# Designing a nanobody against the ribonuclease P protein

The target is the protein component of ribonuclease P from Gammaproteobacteria.

Target sequence: MTASNPSQALLRRTAGFPRLKRLTKAKDFGRVFANPTRSSDRYFTALSHPNTGNTARLGLTVSRRIARNAVDRNRLKRLVREVFRCQQDLPLLDFVVLANKAAPAAENRVLRDSLQRHFDILVARMD

Starting nanobody, numbered sequentially like the target: EVQLVESGGGVVQPGGSLRLSCVASRIISDLINMAWYRQTPGNQRDWLATIIDTGSKYYADSVKGRFTVSRDNAKNTVYLQMNSLRPEDTALYYCRDLVNDYWGQGTLVTVSS

This is the structural model for those sequences.
């Protein structure tokens, strides 16, 4: 019957979003940076590396050097998370997305298309 | 064509310190997301440290606590401060621009007793 006690079952139900997992630990970022698969254009640099967990995870960053005001930074972060969340059946990869200089000035549609292409490329290049 | 230029390598005794520099013109790179690697003859390049545009820093376990990566935006320069150097740190050290995938030519560090 059940594989866990009520507390663990509750934690699994609240283990966050079904499609969104966040990279938070410096060790996990370091693993991606050590030997990434990469895809880049003028809007984003996307990196990936296989993980040993049970889901794809996303780390992202937008600095004040890329987008000076918080509204622009939050817009970019929201777009990256939305595109990631909408991916279906992602392999067990950790993704790191870095915004590039042209991203803040670009329209949302252009940015979504760029991100979609990067995710498609990184999944296709899975080694 | 040279994209990034490393400097600051040299010969040092065990326990010593060196500071490596990586510089580029702003036309080539703003040095926003940068990493350091090293390579010994016959081996693959080993990742050492990364500094990203937010200033967050990441280190390989082998150098954590001894090496510090930093950036000086005014000089468009990234540094690797290397303390408590050991003979096994002897290598050719490279910086890499993670956005554009540019590499420098390397600067040699020799730690000899």
């Amino acid at each position: 019957m059940t594989a866990s006690n009520p507390s663990q079952a509750l934690l699994r139900r609240t283990a966050g979003f079904p499609r969104l997992k966040r990279l938070t630990k410096a060790k996990d970022f370091g693993r991606v940076f050590a030997n990434p698969t990469r895809s880049s254009d003028r809007y984003f640099t996307a990196l990936s590396h296989p993980n040993t967990g049970n889901t794809a995870r996303l780390g992202l960053t937008v600095s004040r050097r890329i987008a000076r005001n918080a509204v622009d930074r939050n817009r970019l972060k929201r777009l990256v998370r939305e595109v990631f969340r909408c991916q279906q059946d992602l392999p067990l990869l950790d993704f790191v997305v870095l915004a590039n200089k042209a991203a803040p000035a670009a329209e949302n549609r252009v940015l979504r298309d760029s991100l979609q292409r990067h995710f498609d490329i990184l999944v296709a290049r899975m080694d | 064509e040279v994209q990034l230029v490393e400097s600051g390598g040299g010969v040092v005794q065990p326990g010593g310190s060196l500071r490596l520099s990586c510089v580029a013109s702003r036309i080539i790179s703003d040095l926003i997301n940068m990493a350091w690697y090293r390579q010994t003859p016959g081996n693959q390049r080993d990742w050492l440290a990364t500094i990203i545009d937010t200033g967050s820093k990441y280190y390989a376990d082998s150098v954590k606590g001894r090496f510090t990566v930093s950036r000086d935006n005014a000089k468009n320069t990234v540094y690797l401060q290397m303390n408590s150097l050991r003979p096994e740190d002897t290598a050719l050290y490279y910086c890499r621009d993670l956005v554009n995938d540019y590499w420098g030519q390397g600067t040699l560090v020799t730690v000899s007793s």

Every structure and binding effect here is computed, and none is measured.

## T54D

Problem: How is T54D, in CDR2, predicted to change the interaction with the target?

Solution: It likely leaves it unchanged. The binder's Thr54 rests against the target's loop residue Ser63, and aspartate does the same, gaining no partner for its charge. The starting sequence remains the template, the best design so far, on which replacements are made.

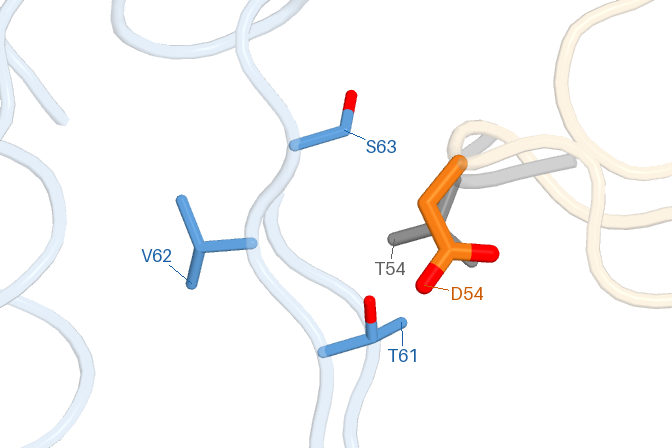
T54D (old side chain gray, new orange) beside target Thr61, Val62 and Ser63 (blue). Each close-up shows one of several predicted models, with close polar atoms joined by dashes; the text counts only contacts that most of the models share.

## T50V/T54Y

Problem: If the binder carries T50V/T54Y in CDR2, does its predicted binding get stronger?

Solution: No, it weakens. Valine keeps threonine's contact with target Phe33, on a helix, while the bulky tyrosine at 54 leaves target Ser63 for Arg64. Either the missing hydroxyl at 50 or the shifted contact could be responsible. The template stands.

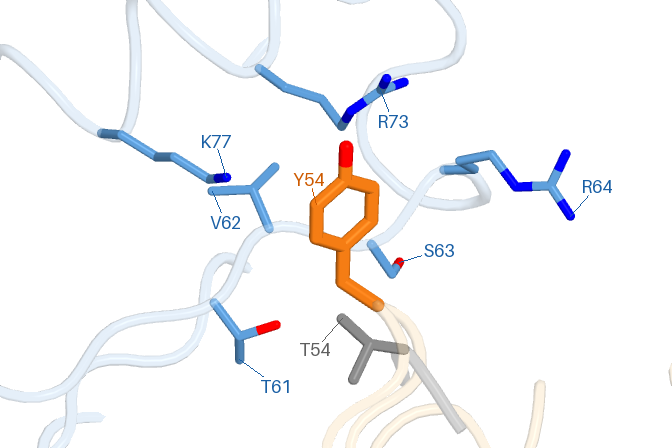
T54Y near target Ser63 and Arg64.

## D53L

Problem: True or false: D53L, in CDR2, is expected to cost the binder some of its binding.

Solution: True, and the predicted loss is large. The binder's Asp53 lies against target Ser63 and hydrogen-bonds to it. Leucine touches Ser63 and also Ile66, but its side chain cannot form that bond, which suggests that polarity matters more here than added hydrophobic contact. Asp53 stays.

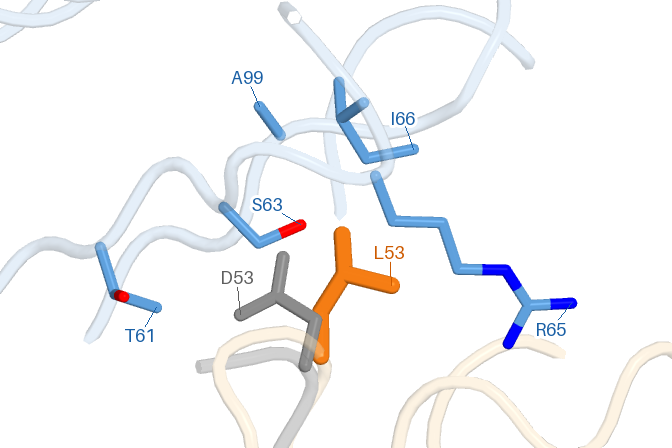
D53L with target Ser63, Arg65 and Ile66.

## D30N/D53R

Problem: What does D30N/D53R do to the modelled interaction?

Solution: It weakens it severely, and no reliable binding arrangement emerges. In the template, CDR1's Asp30 forms a salt bridge with target Lys101 and a backbone hydrogen bond with Arg65, while Asp53 bonds to target Ser63. Removing both negative charges and adding a positive one plausibly clashes with this basic surface. Neither replacement is kept.

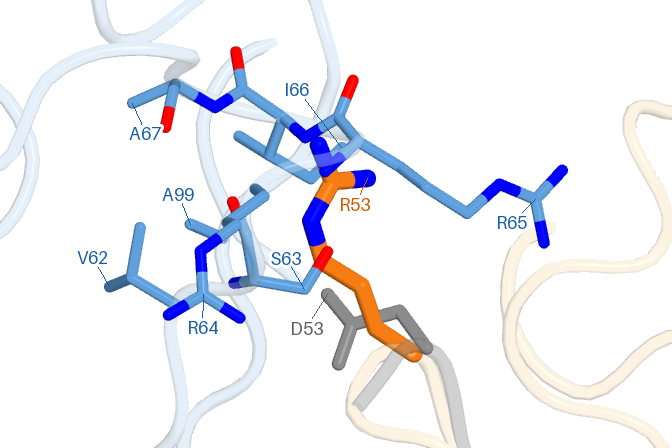
D53R, laid onto the earlier design's pose, near target Ser63, Arg64 and Arg65.

## L31K/Y58F/L98F

Problem: With L31K/Y58F/L98F, one replacement in each CDR, should the binder hold the target more tightly?

Solution: No, predicted binding falls. Lys31 reaches target Ile66 and the backbone of Ala99, where leucine had no lasting contact. Phe58 keeps tyrosine's contacts with target Ala26, Phe29 and Phe33. Phe98 retains leucine's contact with target Phe33 and backbone bond to Arg38, adding Leu47.

Elsewhere, however, binder Asn33, Asn73 and Val99 lose contacts with target Leu98, Arg65 and Ser40, respectively. Those losses may outweigh the gains, and the template is unchanged.

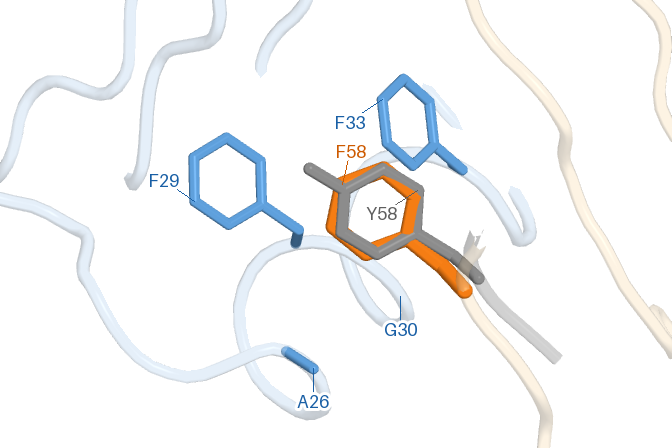
Y58F with target Ala26, Phe29, Gly30 and Phe33.

## Y58A/L98N

Problem: True or false: Y58A/L98N lowers the computed binding.

Solution: True, it drops, and the binder docks differently. Ala58 touches target Ala26 and Lys27 but loses Phe29 and Phe33. Asn98 still meets target Phe33, without the backbone bond to Arg38. Small or polar side chains probably cover this hydrophobic helix face poorly, so the design is set aside.

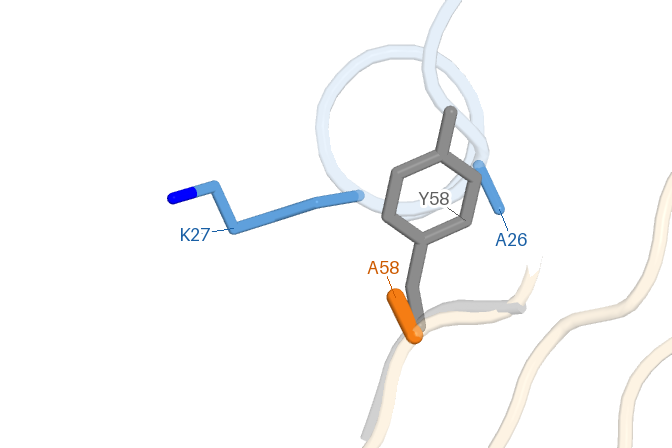
Y58A near target Ala26 and Lys27, with the old binder laid onto the new pose.

## T50L

Problem: How should T50L affect the interaction with the target?

Solution: It is predicted to weaken it sharply, leaving no trustworthy model of the complex. The binder's Thr50 sits against target Phe33. Valine, about threonine's size, preserved that contact, so the longer leucine may simply not fit. Thr50 stays.

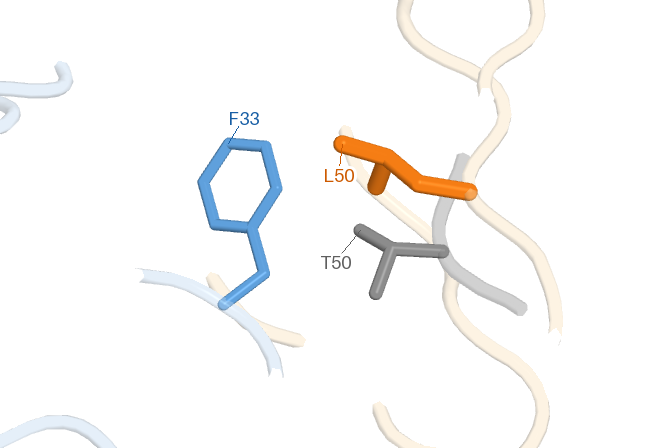
T50L beside target Phe33.

## G55D

Problem: If CDR2 carries G55D, is binding expected to strengthen?

Solution: Yes, predicted binding improves. Glycine makes no consistent contact, whereas aspartate forms a salt bridge with target Arg64, the likely source of the gain. The binder's framework Tyr37 also meets target Ala34, while Thr54 leaves target Ser63. This design becomes the template.

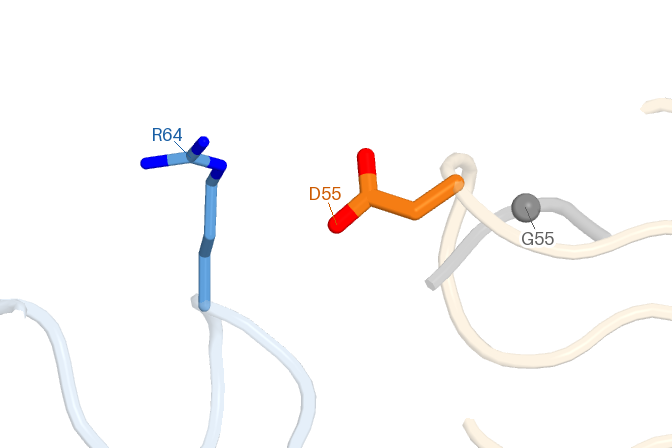
G55D with target Arg64.

## I52S/Y58F/L98I

Problem: True or false: I52S/Y58F/L98I gives up some predicted binding.

Solution: True, a great deal of it. The binder's Ile52 leans on Thr61 in a target strand, and the smaller serine loses touch. Phe58 keeps its helix contacts, and Ile98 keeps target Phe33 and Arg38 while adding Leu47.

Binder Asp55 also loses its salt bridge to target Arg64, and Asp53 its contact with Arg65. Ile52 may brace CDR2, though it is not tested alone. The template stands.

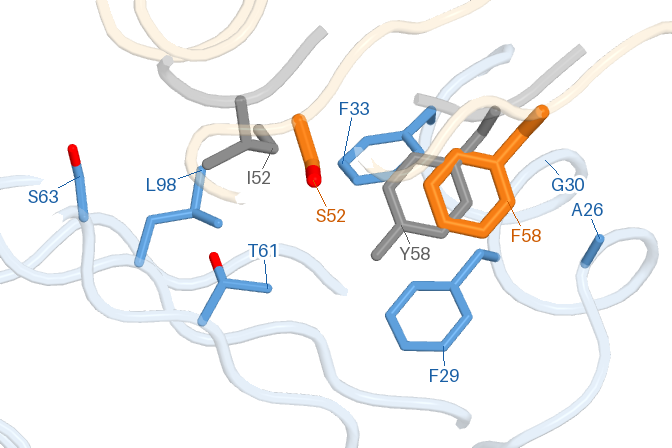
Y58F and I52S with target Phe29, Phe33, Thr61 and Ser63.

## D55Y/V99A

Problem: What effect is D55Y/V99A predicted to have on the interaction?

Solution: It strengthens it. Tyr55 trades the salt bridge for a resting contact with target Arg64. In CDR3, the template's Val99 bonds through its backbone to target Arg38, and Ala99 reaches Ser40 as well, perhaps because a smaller side chain allows a closer approach.

CDR1 engages more too: Asp30 gains a backbone bond to target Arg65, Ile32 meets target Ile66, and Asn33 bonds to the backbone of target Ala99. Both replacements enter the template, their shares unresolved.

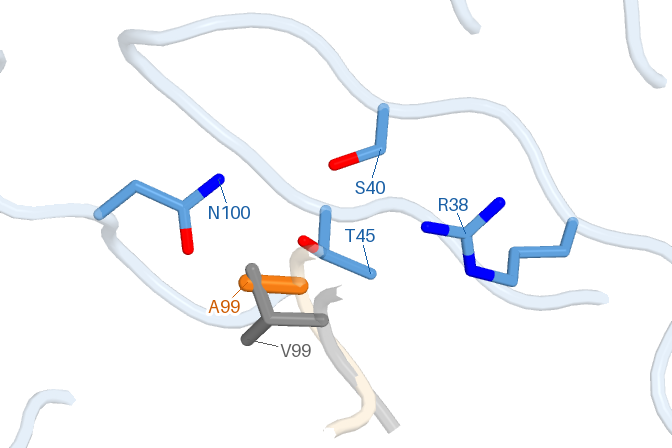
V99A with target Arg38, Ser40 and Thr45.

## R26Q/D53S/D101G

Problem: Would R26Q/D53S/D101G make the modelled binding stronger?

Solution: No, weaker. Gln26 removes a positive charge near target Arg65, which ought to help. But the binder's Asp53 now forms a salt bridge and a hydrogen bond with target Arg64, and serine keeps only a contact with Ser63. Gly101 nearly loses aspartate's contact with target Arg38, although binder Asn100 gains a backbone bond there. Losing the acids probably outweighs the benefits, and nothing is carried forward.

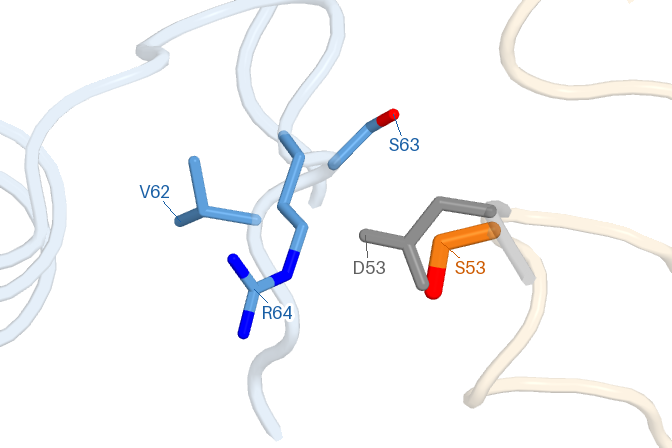
D53S with target Val62, Ser63 and Arg64.

## N33K/Y55N/L98I

Problem: True or false: N33K/Y55N/L98I is expected to reduce binding.

Solution: True, predicted binding declines. Lys33 keeps asparagine's contacts with target Leu98 and Ala99 and adds a hydrogen bond to Asn100. Asn55, however, only grazes target Arg64, and Ile98 exchanges target Phe33 and Leu98 for Leu47. Binder Asp30 also loses its salt bridge to target Lys101. These scattered losses plausibly exceed the gain, so the template holds.

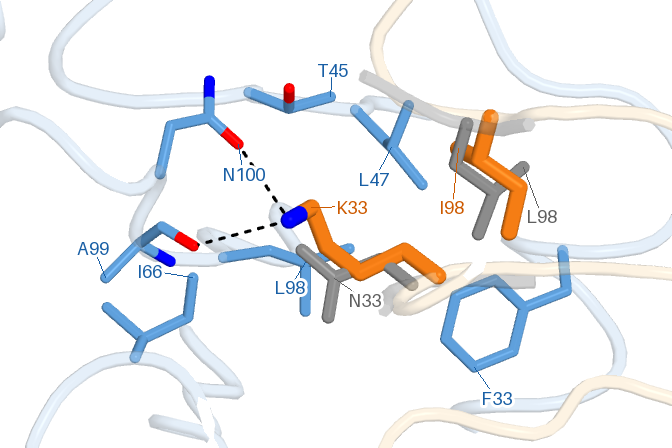
N33K and L98I among target Phe33, Leu47, Leu98, Ala99 and Asn100.

## A99V/N100T

Problem: How does A99V/N100T, in CDR3, change the computed interaction?

Solution: It weakens it. Thr100, like asparagine, merely brushes target Arg38. Val99 keeps the backbone bond to target Arg38 but loses Ser40, and CDR1's bonds to target Arg65 and Ala99 from binder Asp30 and Asn33 disappear. Despite some new contacts elsewhere, this largely reverses what arrived with Ala99, suggesting that alanine fits better. The template keeps it.

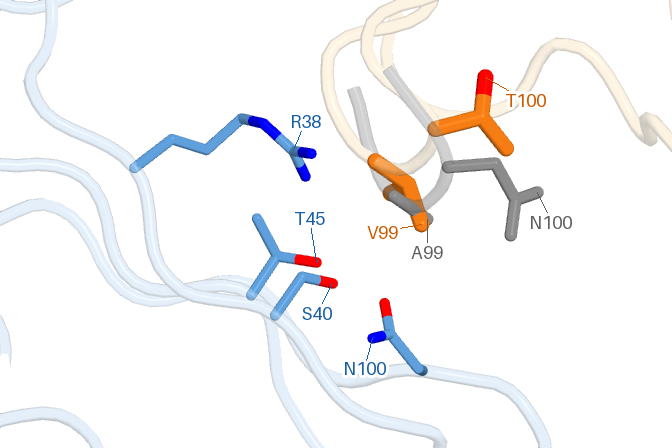
A99V and N100T with target Arg38, Ser40 and Thr45.

## N33L/Y55G/N100H

Problem: If the binder carries N33L/Y55G/N100H, does predicted binding rise?

Solution: No, it stays about the same. Leu33 gives up target Leu98 and the bond to Ala99 for hydrophobic contact with Phe33 and Leu47. Gly55 lets go of target Arg64, and His100 remains at the fringe of target Arg38. New packing may offset the losses, and the template is retained.

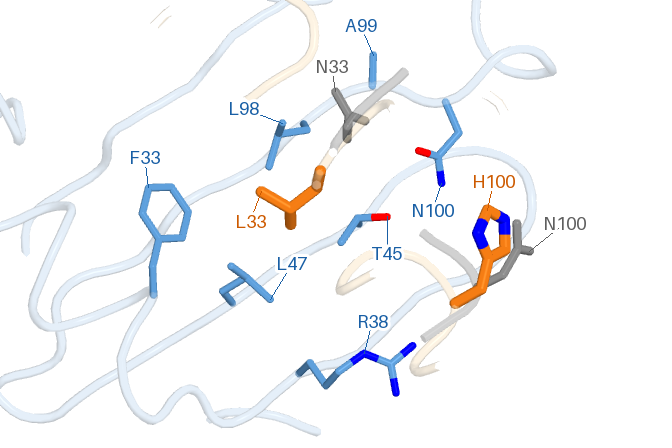
N33L and N100H with target Phe33, Arg38, Leu47 and Leu98.

## I32R/N33T/A99S

Problem: True or false: I32R/N33T/A99S costs the binder predicted affinity.

Solution: True, and heavily. The binder's Ile32 nestles against target Arg65 and Ile66, whereas arginine finds no stable contact, possibly repelled by that basic loop. Thr33 keeps target Leu98 but loses the bond to Ala99, and Ser99 preserves alanine's backbone bonds.

Binder Asp30 and Ile52 also lose their links to target Lys101 and Ser63, respectively. CDR1 is the likelier culprit, and all three replacements are dropped.

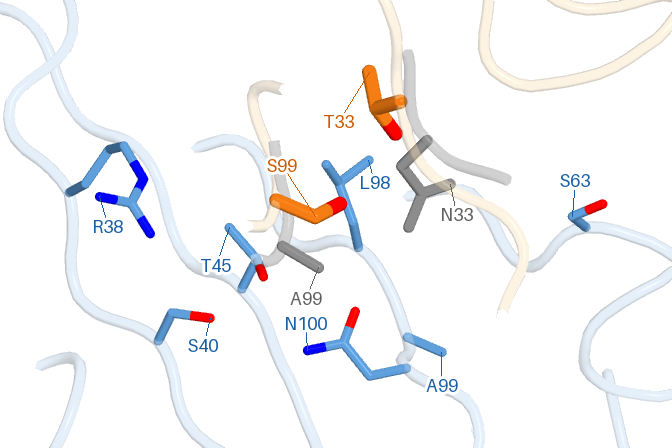
A99S and N33T with target Arg38, Ser40, Leu98 and Ala99.

## D30N/Y55R/Y58S

Problem: What should D30N/Y55R/Y58S do to the interaction?

Solution: It is predicted to weaken it greatly, with no dependable docking. Asn30 lacks the charge that pairs with target Lys101, Arg55 puts a positive charge where tyrosine meets target Arg64, and Ser58 lacks the ring that covers target Phe29 and Phe33. Any of these could contribute. The template stands.

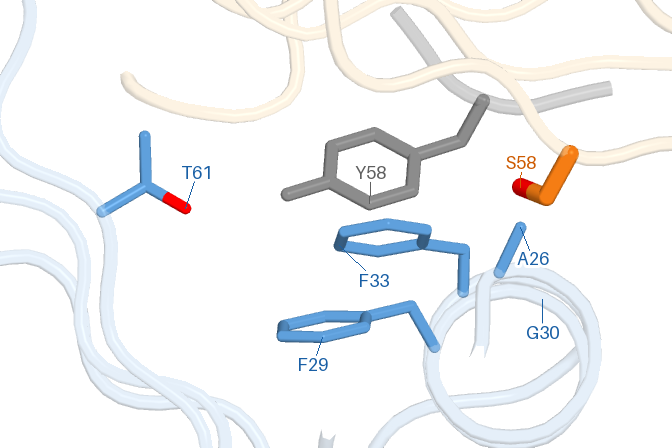
Y58S with target Ala26, Phe29 and Phe33.

## Y55D/L98Y/N100T

Problem: With Y55D/L98Y/N100T, is the binder expected to bind more strongly?

Solution: Yes, predicted binding strengthens. Asp55 restores the salt bridge to target Arg64. Tyr98 keeps leucine's contacts with target Phe33, Leu98 and Arg38, adds Leu47, and hydrogen-bonds to the backbone of Phe33, presumably through its hydroxyl. Thr100 hardly engages target Arg38.

Binder Tyr37 and Thr54 gain hydrogen bonds to target Ala34 and Arg64, respectively, while Asp101 loses its packing against target Arg38. The contacts point to positions 55 and 98 without separating them. All three replacements join the template.

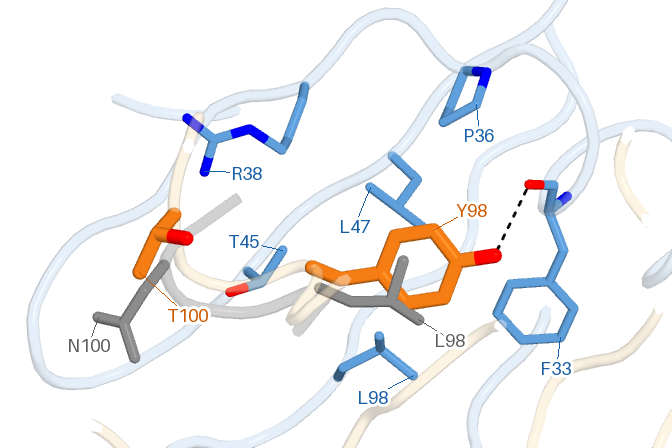
L98Y and N100T with target Phe33, Arg38, Leu47 and Leu98.

## N33V/Y98L

Problem: True or false: N33V/Y98L sacrifices some modelled binding.

Solution: True, it falls. Val33 still touches target Leu98 but loses the bond to Ala99. Leucine at binder position 98 retains only packing against target Phe33, and binder Tyr37 loses its bond to target Ala34. This is consistent with Tyr98 helping, although position 33 changes too. The template is kept.

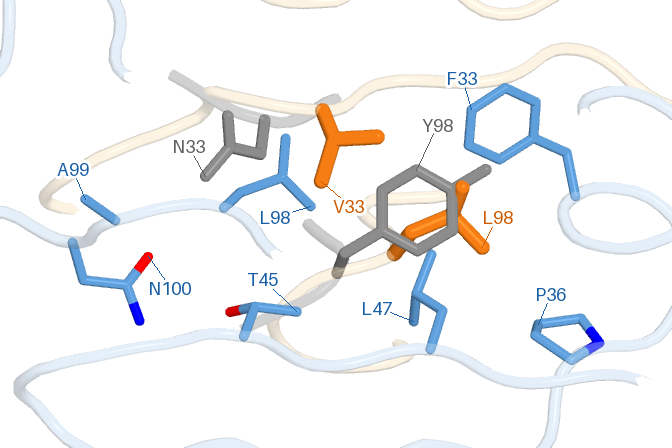
Y98L and N33V with target Phe33, Leu47, Leu98 and Ala99.

## The resulting design

The best design carries G55D/L98Y/V99A/N100T. Its predicted binding is far better than the starting nanobody's, and its interface is modelled with confidence.

Its sequence: EVQLVESGGGVVQPGGSLRLSCVASRIISDLINMAWYRQTPGNQRDWLATIIDTDSKYYADSVKGRFTVSRDNAKNTVYLQMNSLRPEDTALYYCRDYATDYWGQGTLVTVSS

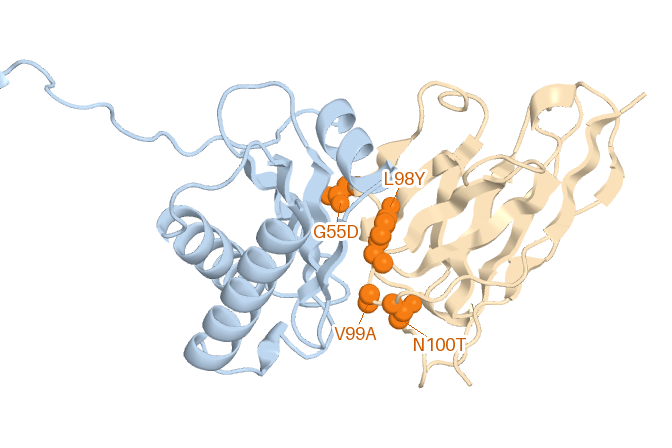
The whole complex, target pale blue and binder pale orange, with side chains that differ from the start as orange spheres.

## What this target wants

Over the target's helix, centered on Phe33, the predictions favor aromatic and hydrophobic cover from binder Trp47, Ile52, Tyr58 and Tyr98, the last also supplying a hydrogen bond. Position 50 should stay as small as threonine.

At the target loop from Ser63 to Ile66, they favor acidic binder residues at 53 and 55 facing Arg64, with hydrophobic Ile32 against Arg65 and Ile66. Position 53 appears demanding, while 55 also accommodates tyrosine. Designs that neutralize binder Asp30 fare badly, though it never changes alone.

Along the target's strands, they favor binder Ala99 for backbone bonds to Arg38 and Ser40, Asp101 opposite Arg38, and Asn33 reaching the target's Ala99. Binder position 100 seems to contribute little directly.

The predictions argue against arginine at binder positions 32, 53 or 55, leucine at 50 or 53, and shrinking Ile52 or Tyr58. Apart from the two leucines, those warnings rest on replacements made in combination.